Engineer: The target is an antibiotic biosynthesis monooxygenase from a Saprospirales bacterium: MIKRIVKLRIRLEEQETFKALFLQSKSTIQSFDCYHVECLQAIDNPYIFFTYSHWASVEALNEYRNSDEFATIWKKTKALFGDRAEAWSTEEVITRDNK

The starting binder is a nanobody: QVQLVESGGGSVQAGGSLRLSCAASGNIDLLYAMGWFRQGPGKEREGVASIVTDDGSTYYTDSVKGRFTISQDNAKNTIYLQMNSLKPEDTAMYFCAGAPPFTSDFLSVISFTYWGRGTQVTVSS

Structure prediction before any mutation:
């Protein structure tokens, strides 16, 4: 299970456009075995957004990232950037008391 | 889909130079970054150099800094690796690789999803 974090810096004049683009894209993203995706905006800095998503596997994430659907979403999204996006694929840190 | 085709490998004496090329075709919008990885005999594949296609930022593993230069020709969807002052430890199969958008680690194998077939570089002492 992959928990993916994307940090986006969206030009201030494009924020409503970006929010609309995320909403339009959500069902497409979830069709690639993404069982959770949400968009977050920094409270103190509206320039900064995050997407937080859960993927069944690295393979599921890569199927999306290699798709024509993603290429279309990416092209529209990068037109709105004020600066480079950053992304991390993470896994939950599991700590067991009996280990 | 994206296809990557390497060329320019070969054999050279230590201290020599080689220039690798990698031509990309297919859905170029999926190529946010391109780079070179290498795998020596009995070793894991490791990042060598990479470039972010949109802004031209470059990244190098420490062992090649000052000796290798990555560059791009966006009109030809091609990257190059100029390898100078070659050492026997540079002997490896060199792979061209591509990373899709939303990649943040440009020297990690796990970040790259498109791979060429590789070109052999052999450096004799």

Where does it sit?

Analyst: Across helices bearing the target's Arg65, Asn66 and Trp74, neighbouring strands, and a loop carrying Arg84. All structures and outcomes here are computed predictions about the interface, not measurements. Numbering runs sequentially along each chain, without an antibody scheme.

Engineer: What does threonine 113 to glutamine do in the binder's CDR3?

Analyst: Thr113 rests against the target's Asn62 and hydrogen-bonds to Asn66. The mutation is about level by the score, so the start remains the baseline, our best design so far. Gln113 moves the hydrogen bond to Asn62, probably an even trade.

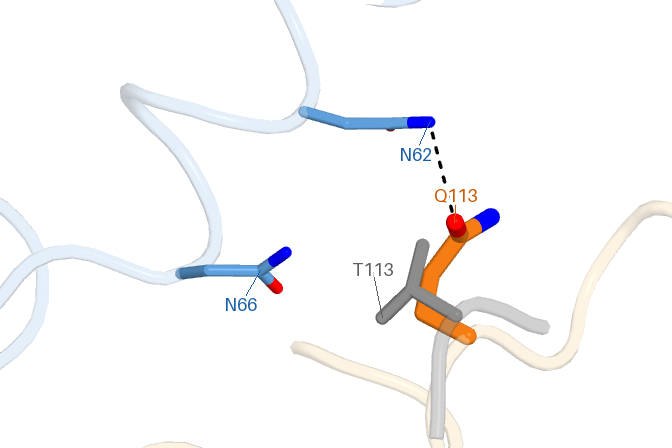
Threonine 113 to glutamine near Asn62 and Asn66, with the old side chain gray, the new orange and target residues blue. In every panel, a dashed line is a polar contact in that particular model; the text follows the consensus of the predictions, so the two can differ.

Engineer: And tyrosine 32 to histidine, in CDR1?

Analyst: Tyr32 lies against the target's Trp74. Histidine is inferior by the score. No reliable pose emerges, but its smaller, more polar ring may cover tryptophan less well.

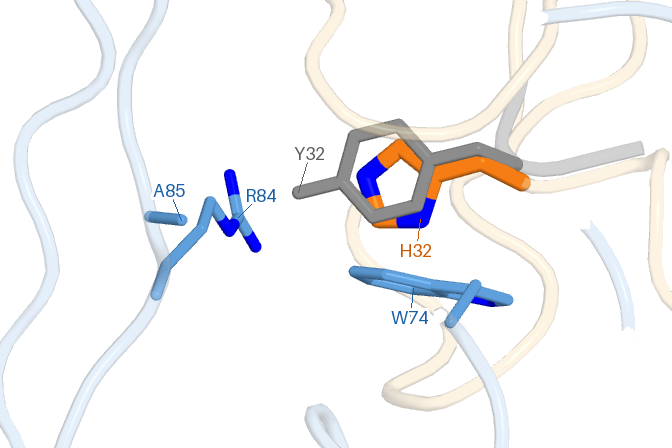
Tyrosine 32 to histidine, with target Trp74 and Arg84.

Engineer: What about phenylalanine 102 to aspartate with serine 104 to threonine, in CDR3?

Analyst: Phe102 nestles among the target's Val6, Leu8, Phe70, Trp74, Phe81 and Ala85, while Ser104 hydrogen-bonds to Ala87's backbone. The pair is predicted to diminish binding greatly. The pose is uncertain. Burying a charge in that hydrophobic pocket is probably costly, though threonine may contribute.

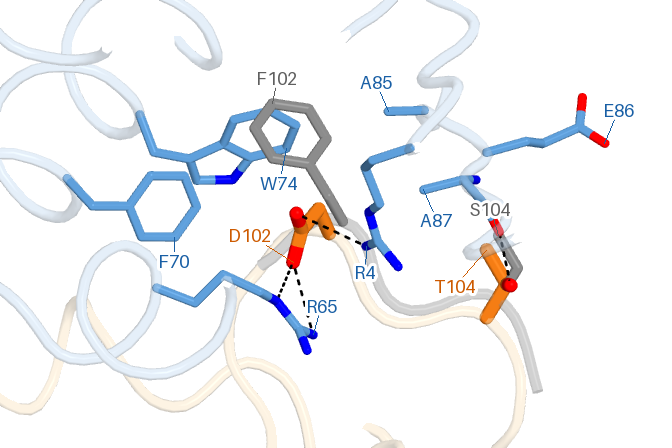
Phenylalanine 102 to aspartate and serine 104 to threonine, with target Phe70, Trp74 and Ala87.

Engineer: Asparagine 27 to arginine in CDR1, with tyrosine 114 to asparagine in CDR3?

Analyst: Asn27 hydrogen-bonds to the target's Asp68, and Tyr114 bonds to and leans on Asn66. This design is superior by the score and becomes the baseline. Arg27 forms a salt bridge with Asp68, while Asn114 only grazes Asn66. The charge pairing plausibly outweighs that loss, but neither mutation is tested alone.

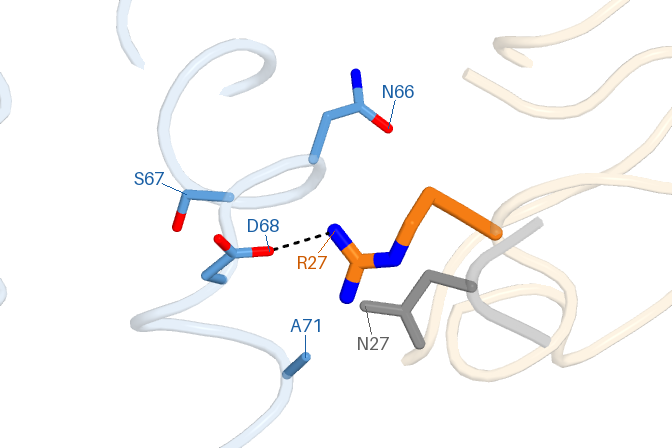
Asparagine 27 to arginine, with target Asn66 and Asp68.

Engineer: How does proline 100 to leucine fare?

Analyst: Pro100, in CDR3, sits against the target's Arg65. Leucine is predicted to boost binding and joins the baseline. It reaches Asn66 as well, suggesting that the longer side chain covers more of the helix.

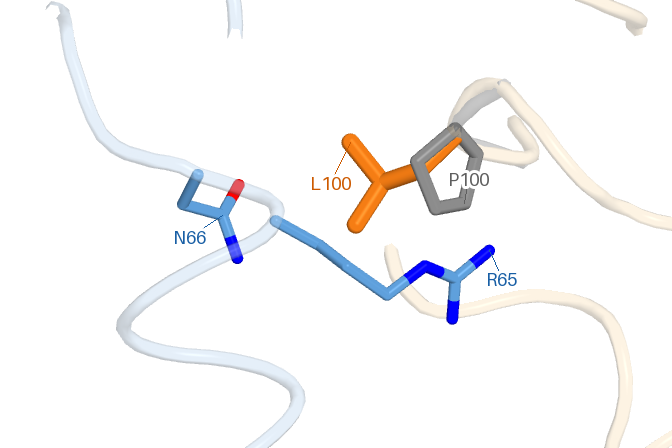
Proline 100 to leucine, with target Arg65 and Asn66.

Engineer: Tyrosine 32 to arginine, plus tyrosine 59 to aspartate in CDR2?

Analyst: Tyr32 contacts the target's Trp74, and Tyr59 hydrogen-bonds to Arg84. By the score, this trial is far inferior. It yields no dependable pose, so the loss of aromatic surface is only a possible cause.

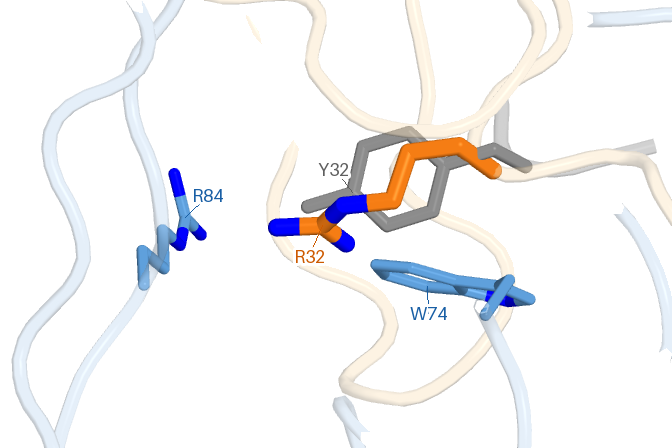
Tyrosine 32 to arginine, with target Trp74 and Arg84.

Engineer: What follows from aspartate 29 to glycine, in CDR1?

Analyst: In this baseline, Asp29 just brushes the target's Ala71. Glycine is predicted to diminish binding. It has no stable contact, although the binder's Arg27 gains a hydrogen bond to the target's Asn66 backbone. The contacts don't explain the decline.

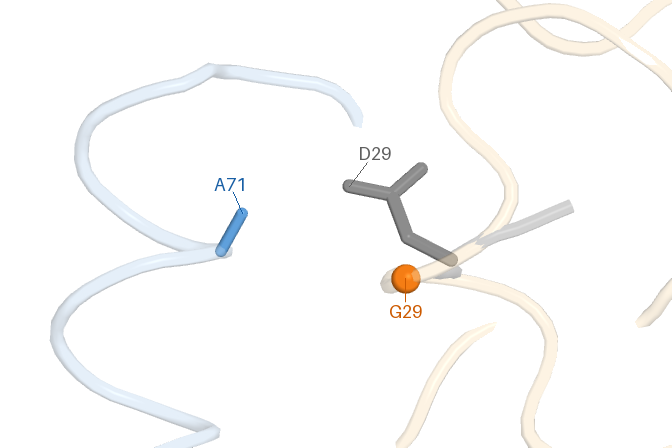
Aspartate 29 to glycine, with target Ala71.

Engineer: And leucine 100 to proline with threonine 113 to aspartate?

Analyst: Leu100 covers the target's Arg65 and Asn66, while Thr113 now scarcely reaches Asn62. The result is far inferior by the score. Pro100 keeps only Arg65, and Asp113 has no lasting partner. Undoing the leucine probably explains part of the drop.

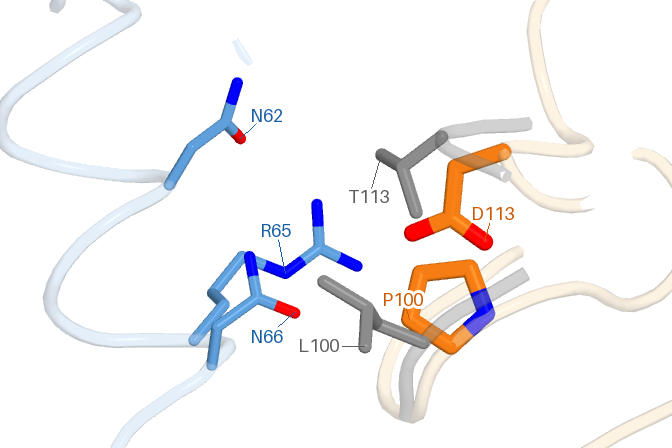
Leucine 100 to proline and threonine 113 to aspartate, with target Asn62, Arg65 and Asn66.

Engineer: Aspartate 55 to glycine in CDR2, with phenylalanine 106 to leucine in CDR3?

Analyst: Asp55 forms a salt bridge with the target's Arg84, which Phe106 skims. Together the mutations are predicted to diminish binding. Neither new residue holds a contact, and the binder's Ser57, Leu100 and Thr103 lose links to Arg84, Asn66 and Arg65, respectively. The disturbance seems to spread.

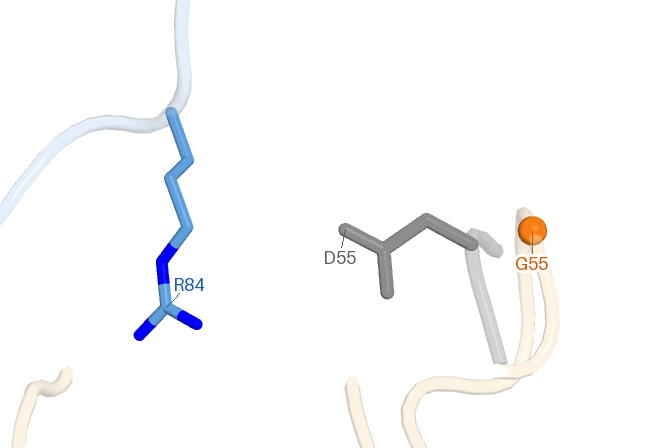
Aspartate 55 to glycine, with target Arg84.

Engineer: What about leucine 30 to isoleucine with leucine 100 to proline?

Analyst: Leu30, in CDR1, lies across the target's Asn66, Phe70 and Ala71, and Leu100 across Arg65 and Asn66. The score rates this far inferior. Ile30 retains only Asn66, and Pro100 only Arg65, albeit with a backbone hydrogen bond. Thinner packing is the likely cost.

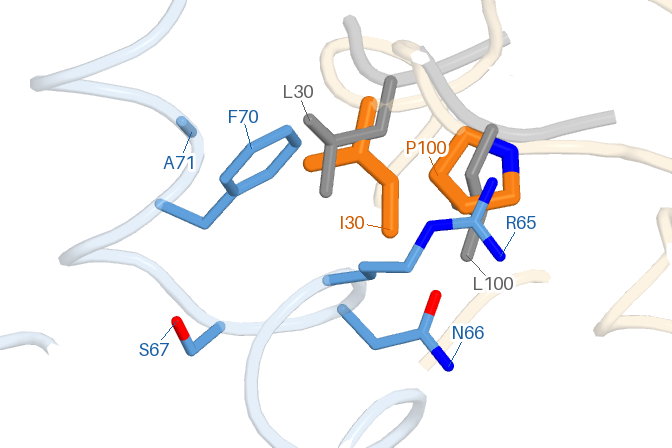
Leucine 30 to isoleucine and leucine 100 to proline, with target Arg65, Asn66 and Phe70.

Engineer: And aspartate 55 to alanine alone?

Analyst: Asp55 pairs with the target's Arg84. Alanine is inferior by the score. The salt bridge goes, as do hydrogen bonds from the binder's Ser57 and Tyr59, suggesting that aspartate holds Arg84 in place for its neighbours.

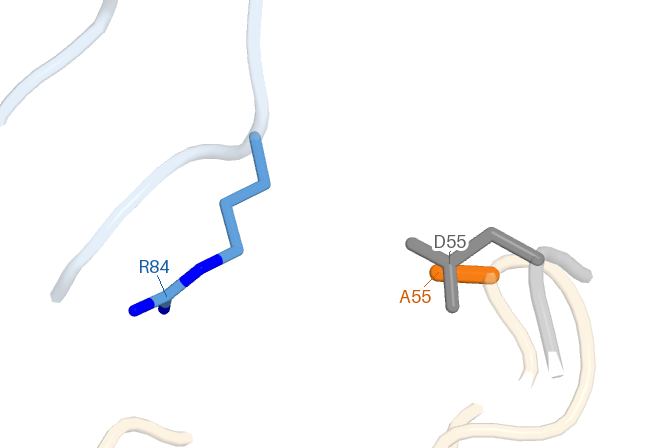
Aspartate 55 to alanine, with target Arg84.

Engineer: Leucine 30 to isoleucine with serine 104 to proline?

Analyst: Leu30 touches the target's Asn66, Phe70 and Ala71, while Ser104 meets Glu86 and bonds to Ala87's backbone. These mutations are predicted to diminish binding sharply. The binder cannot be placed reliably. Proline lacks serine's hydroxyl and might distort CDR3, but isoleucine could share the blame.

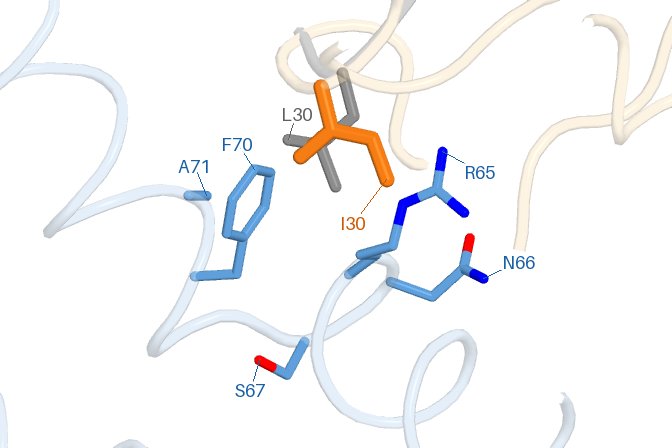
Leucine 30 to isoleucine, with target Asn66, Phe70 and Ala71.

Engineer: How about arginine 27 to lysine with leucine 30 to proline?

Analyst: Arg27 pairs with the target's Asp68, beside the patch that Leu30 covers. This design is far inferior by the score. Lys27 preserves the salt bridge while Pro30 holds no contact, so proline is the likelier cause.

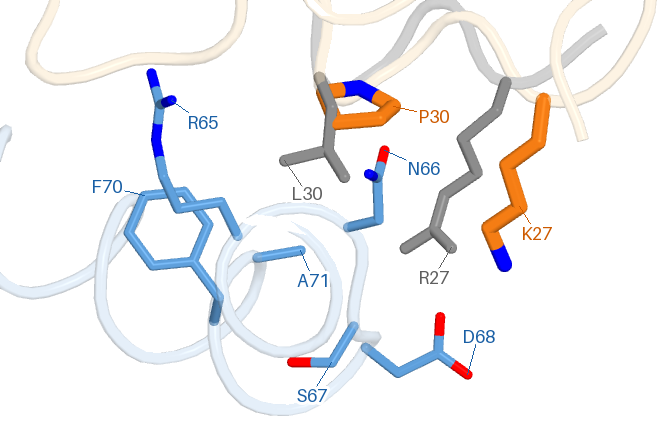
Arginine 27 to lysine and leucine 30 to proline, with target Asp68, Phe70 and Ala71.

Engineer: Valine 52 to tyrosine in CDR2, with serine 104 to tryptophan?

Analyst: Val52 grazes the target's Arg84, and Ser104 bonds to the strand at Ala87. The combination is predicted to diminish binding greatly. No trustworthy pose results, though either bulky ring might crowd the interface.

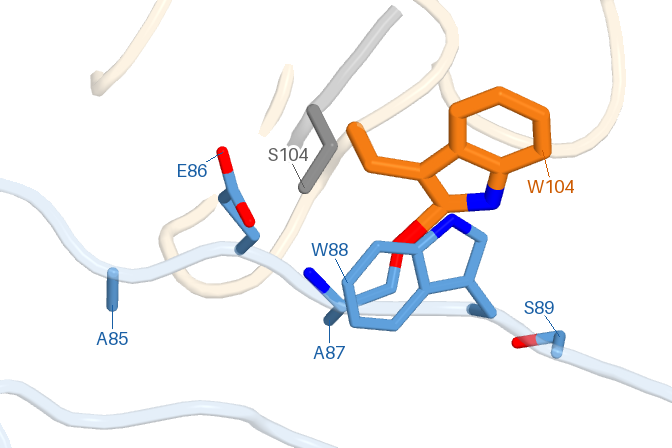
Serine 104 to tryptophan, with target Glu86, Ala87 and Trp88.

Engineer: What does aspartate 55 to arginine do?

Analyst: Asp55 offers its negative charge to the target's Arg84. The reversal is inferior by the score. Arg55 finds a salt bridge with the target's Asp83 but presses against Arg84, which loses its bonds to the binder's Ser57 and Tyr59. Those losses and like-charge repulsion probably outweigh the new bridge.

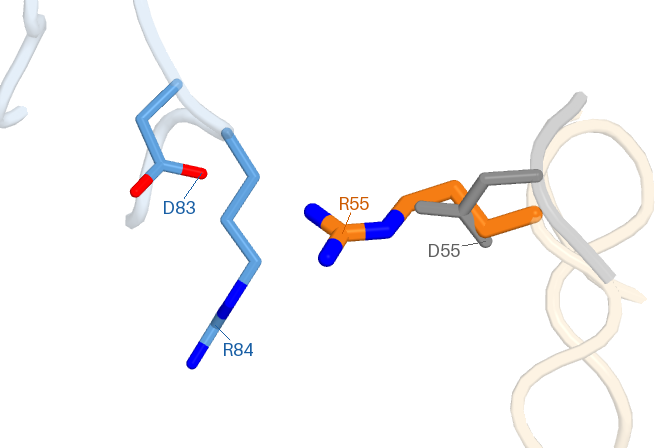
Aspartate 55 to arginine, with target Asp83 and Arg84.

Engineer: And arginine 27 to serine with aspartate 55 to proline?

Analyst: The originals form salt bridges with the target's Asp68 and Arg84, respectively. Replacing both is predicted to diminish binding severely. The pose is unresolved, but neither replacement is charged, so both bridges presumably go.

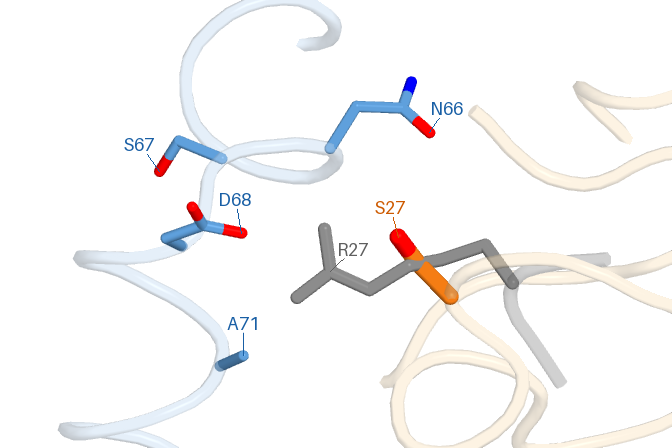
Arginine 27 to serine, with target Asn66 and Asp68.

Engineer: Serine 104 to tyrosine by itself?

Analyst: Ser104 adjoins the target's Glu86 and bonds to Ala87's backbone. Tyrosine is far inferior by the score. Its ring lies against Ala87 and Trp88 without that bond, and the binder's Thr103 loses its bond to the target's Arg65. The bulk may displace the loop.

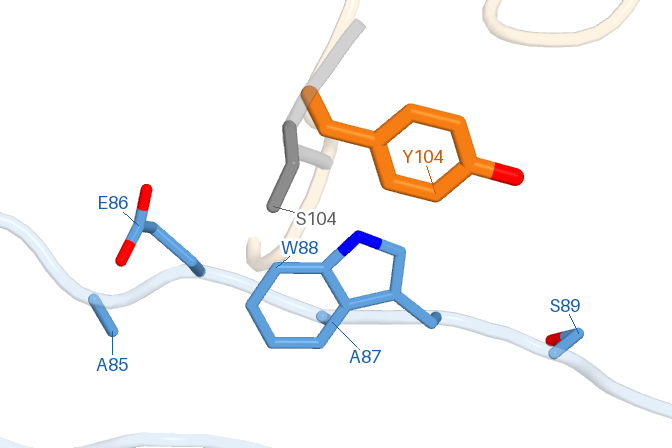
Serine 104 to tyrosine, with target Ala87 and Trp88.

Engineer: Arginine 27 to tyrosine with serine 104 to leucine?

Analyst: Arg27 engages the target's Asp68, and Ser104 its Ala87 backbone. The pair is predicted to diminish binding steeply. There is no credible pose, but removing both the charge and the hydroxyl may cost two polar anchors.

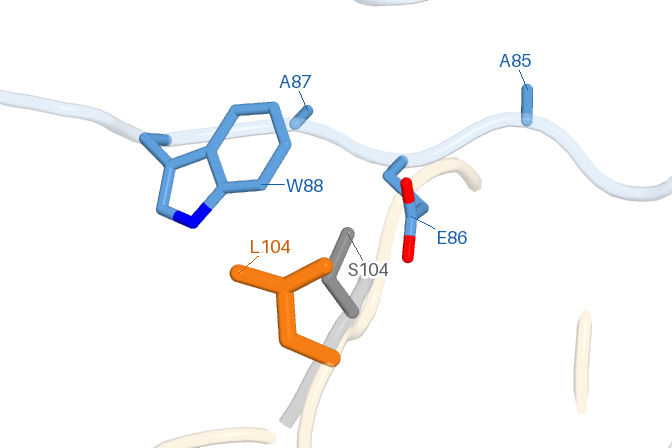
Serine 104 to leucine, with target Glu86 and Ala87.

Engineer: What about tyrosine 59 to tryptophan with threonine 103 to serine?

Analyst: Tyr59 hydrogen-bonds to the target's Arg84, and Thr103 to Arg65. Superior by the score, this design becomes the baseline. Ser103 keeps its bond, while Trp59 lies against Arg84. A broad aromatic ring may suit arginine's flat, charged group, though the two effects aren't separated.

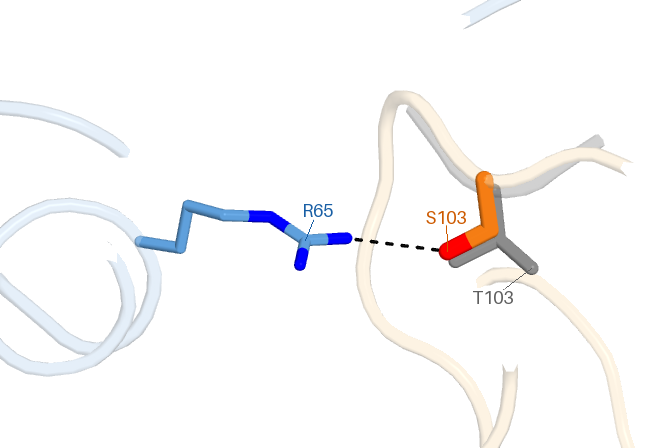
Threonine 103 to serine, with target Arg65.

Engineer: Which design is best overall?

Analyst: That one, carrying Arg27, Trp59, Leu100, Ser103 and Asn114. It is far superior to the start by the score, with a moderately confident predicted interface. Its sequence is: QVQLVESGGGSVQAGGSLRLSCAASGRIDLLYAMGWFRQGPGKEREGVASIVTDDGSTWYTDSVKGRFTISQDNAKNTIYLQMNSLKPEDTAMYFCAGALPFSSDFLSVISFTNWGRGTQVTVSS

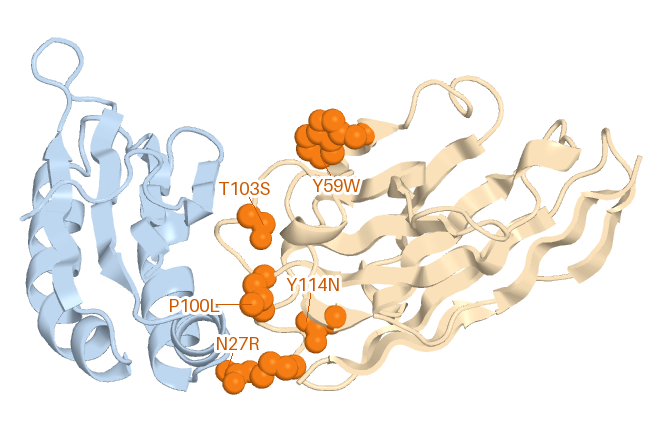
The final complex, with the target pale blue, the binder pale orange and side chains that differ from the start as orange spheres.

Engineer: So what does this target want from a binder?

Analyst: The predictions favor a hydrophobic centre, with the binder's Phe102 in the pocket and Pro101 and Tyr32 against the target's Trp74. Leucines at binder positions 30 and 100 cover the helical surface. Small hydroxyl side chains suit 103 and 104, which bond to the target's Arg65 and Ala87 backbone.

Around that centre, they favor complementary charges: positive at binder position 27 for the target's Asp68, and aspartate at 55 for Arg84, supported by the binder's Ser57 and an aromatic ring at 59. The binder's Asp54 also pairs with the target's Lys78, though no trial tests it.

They disfavor bulk at 104, losing the acid at 55, glycine at 29, proline at 100 and replacing Tyr32. A charge at 102 and isoleucine or proline at 30 also look unfavorable, though that evidence comes only from paired mutations.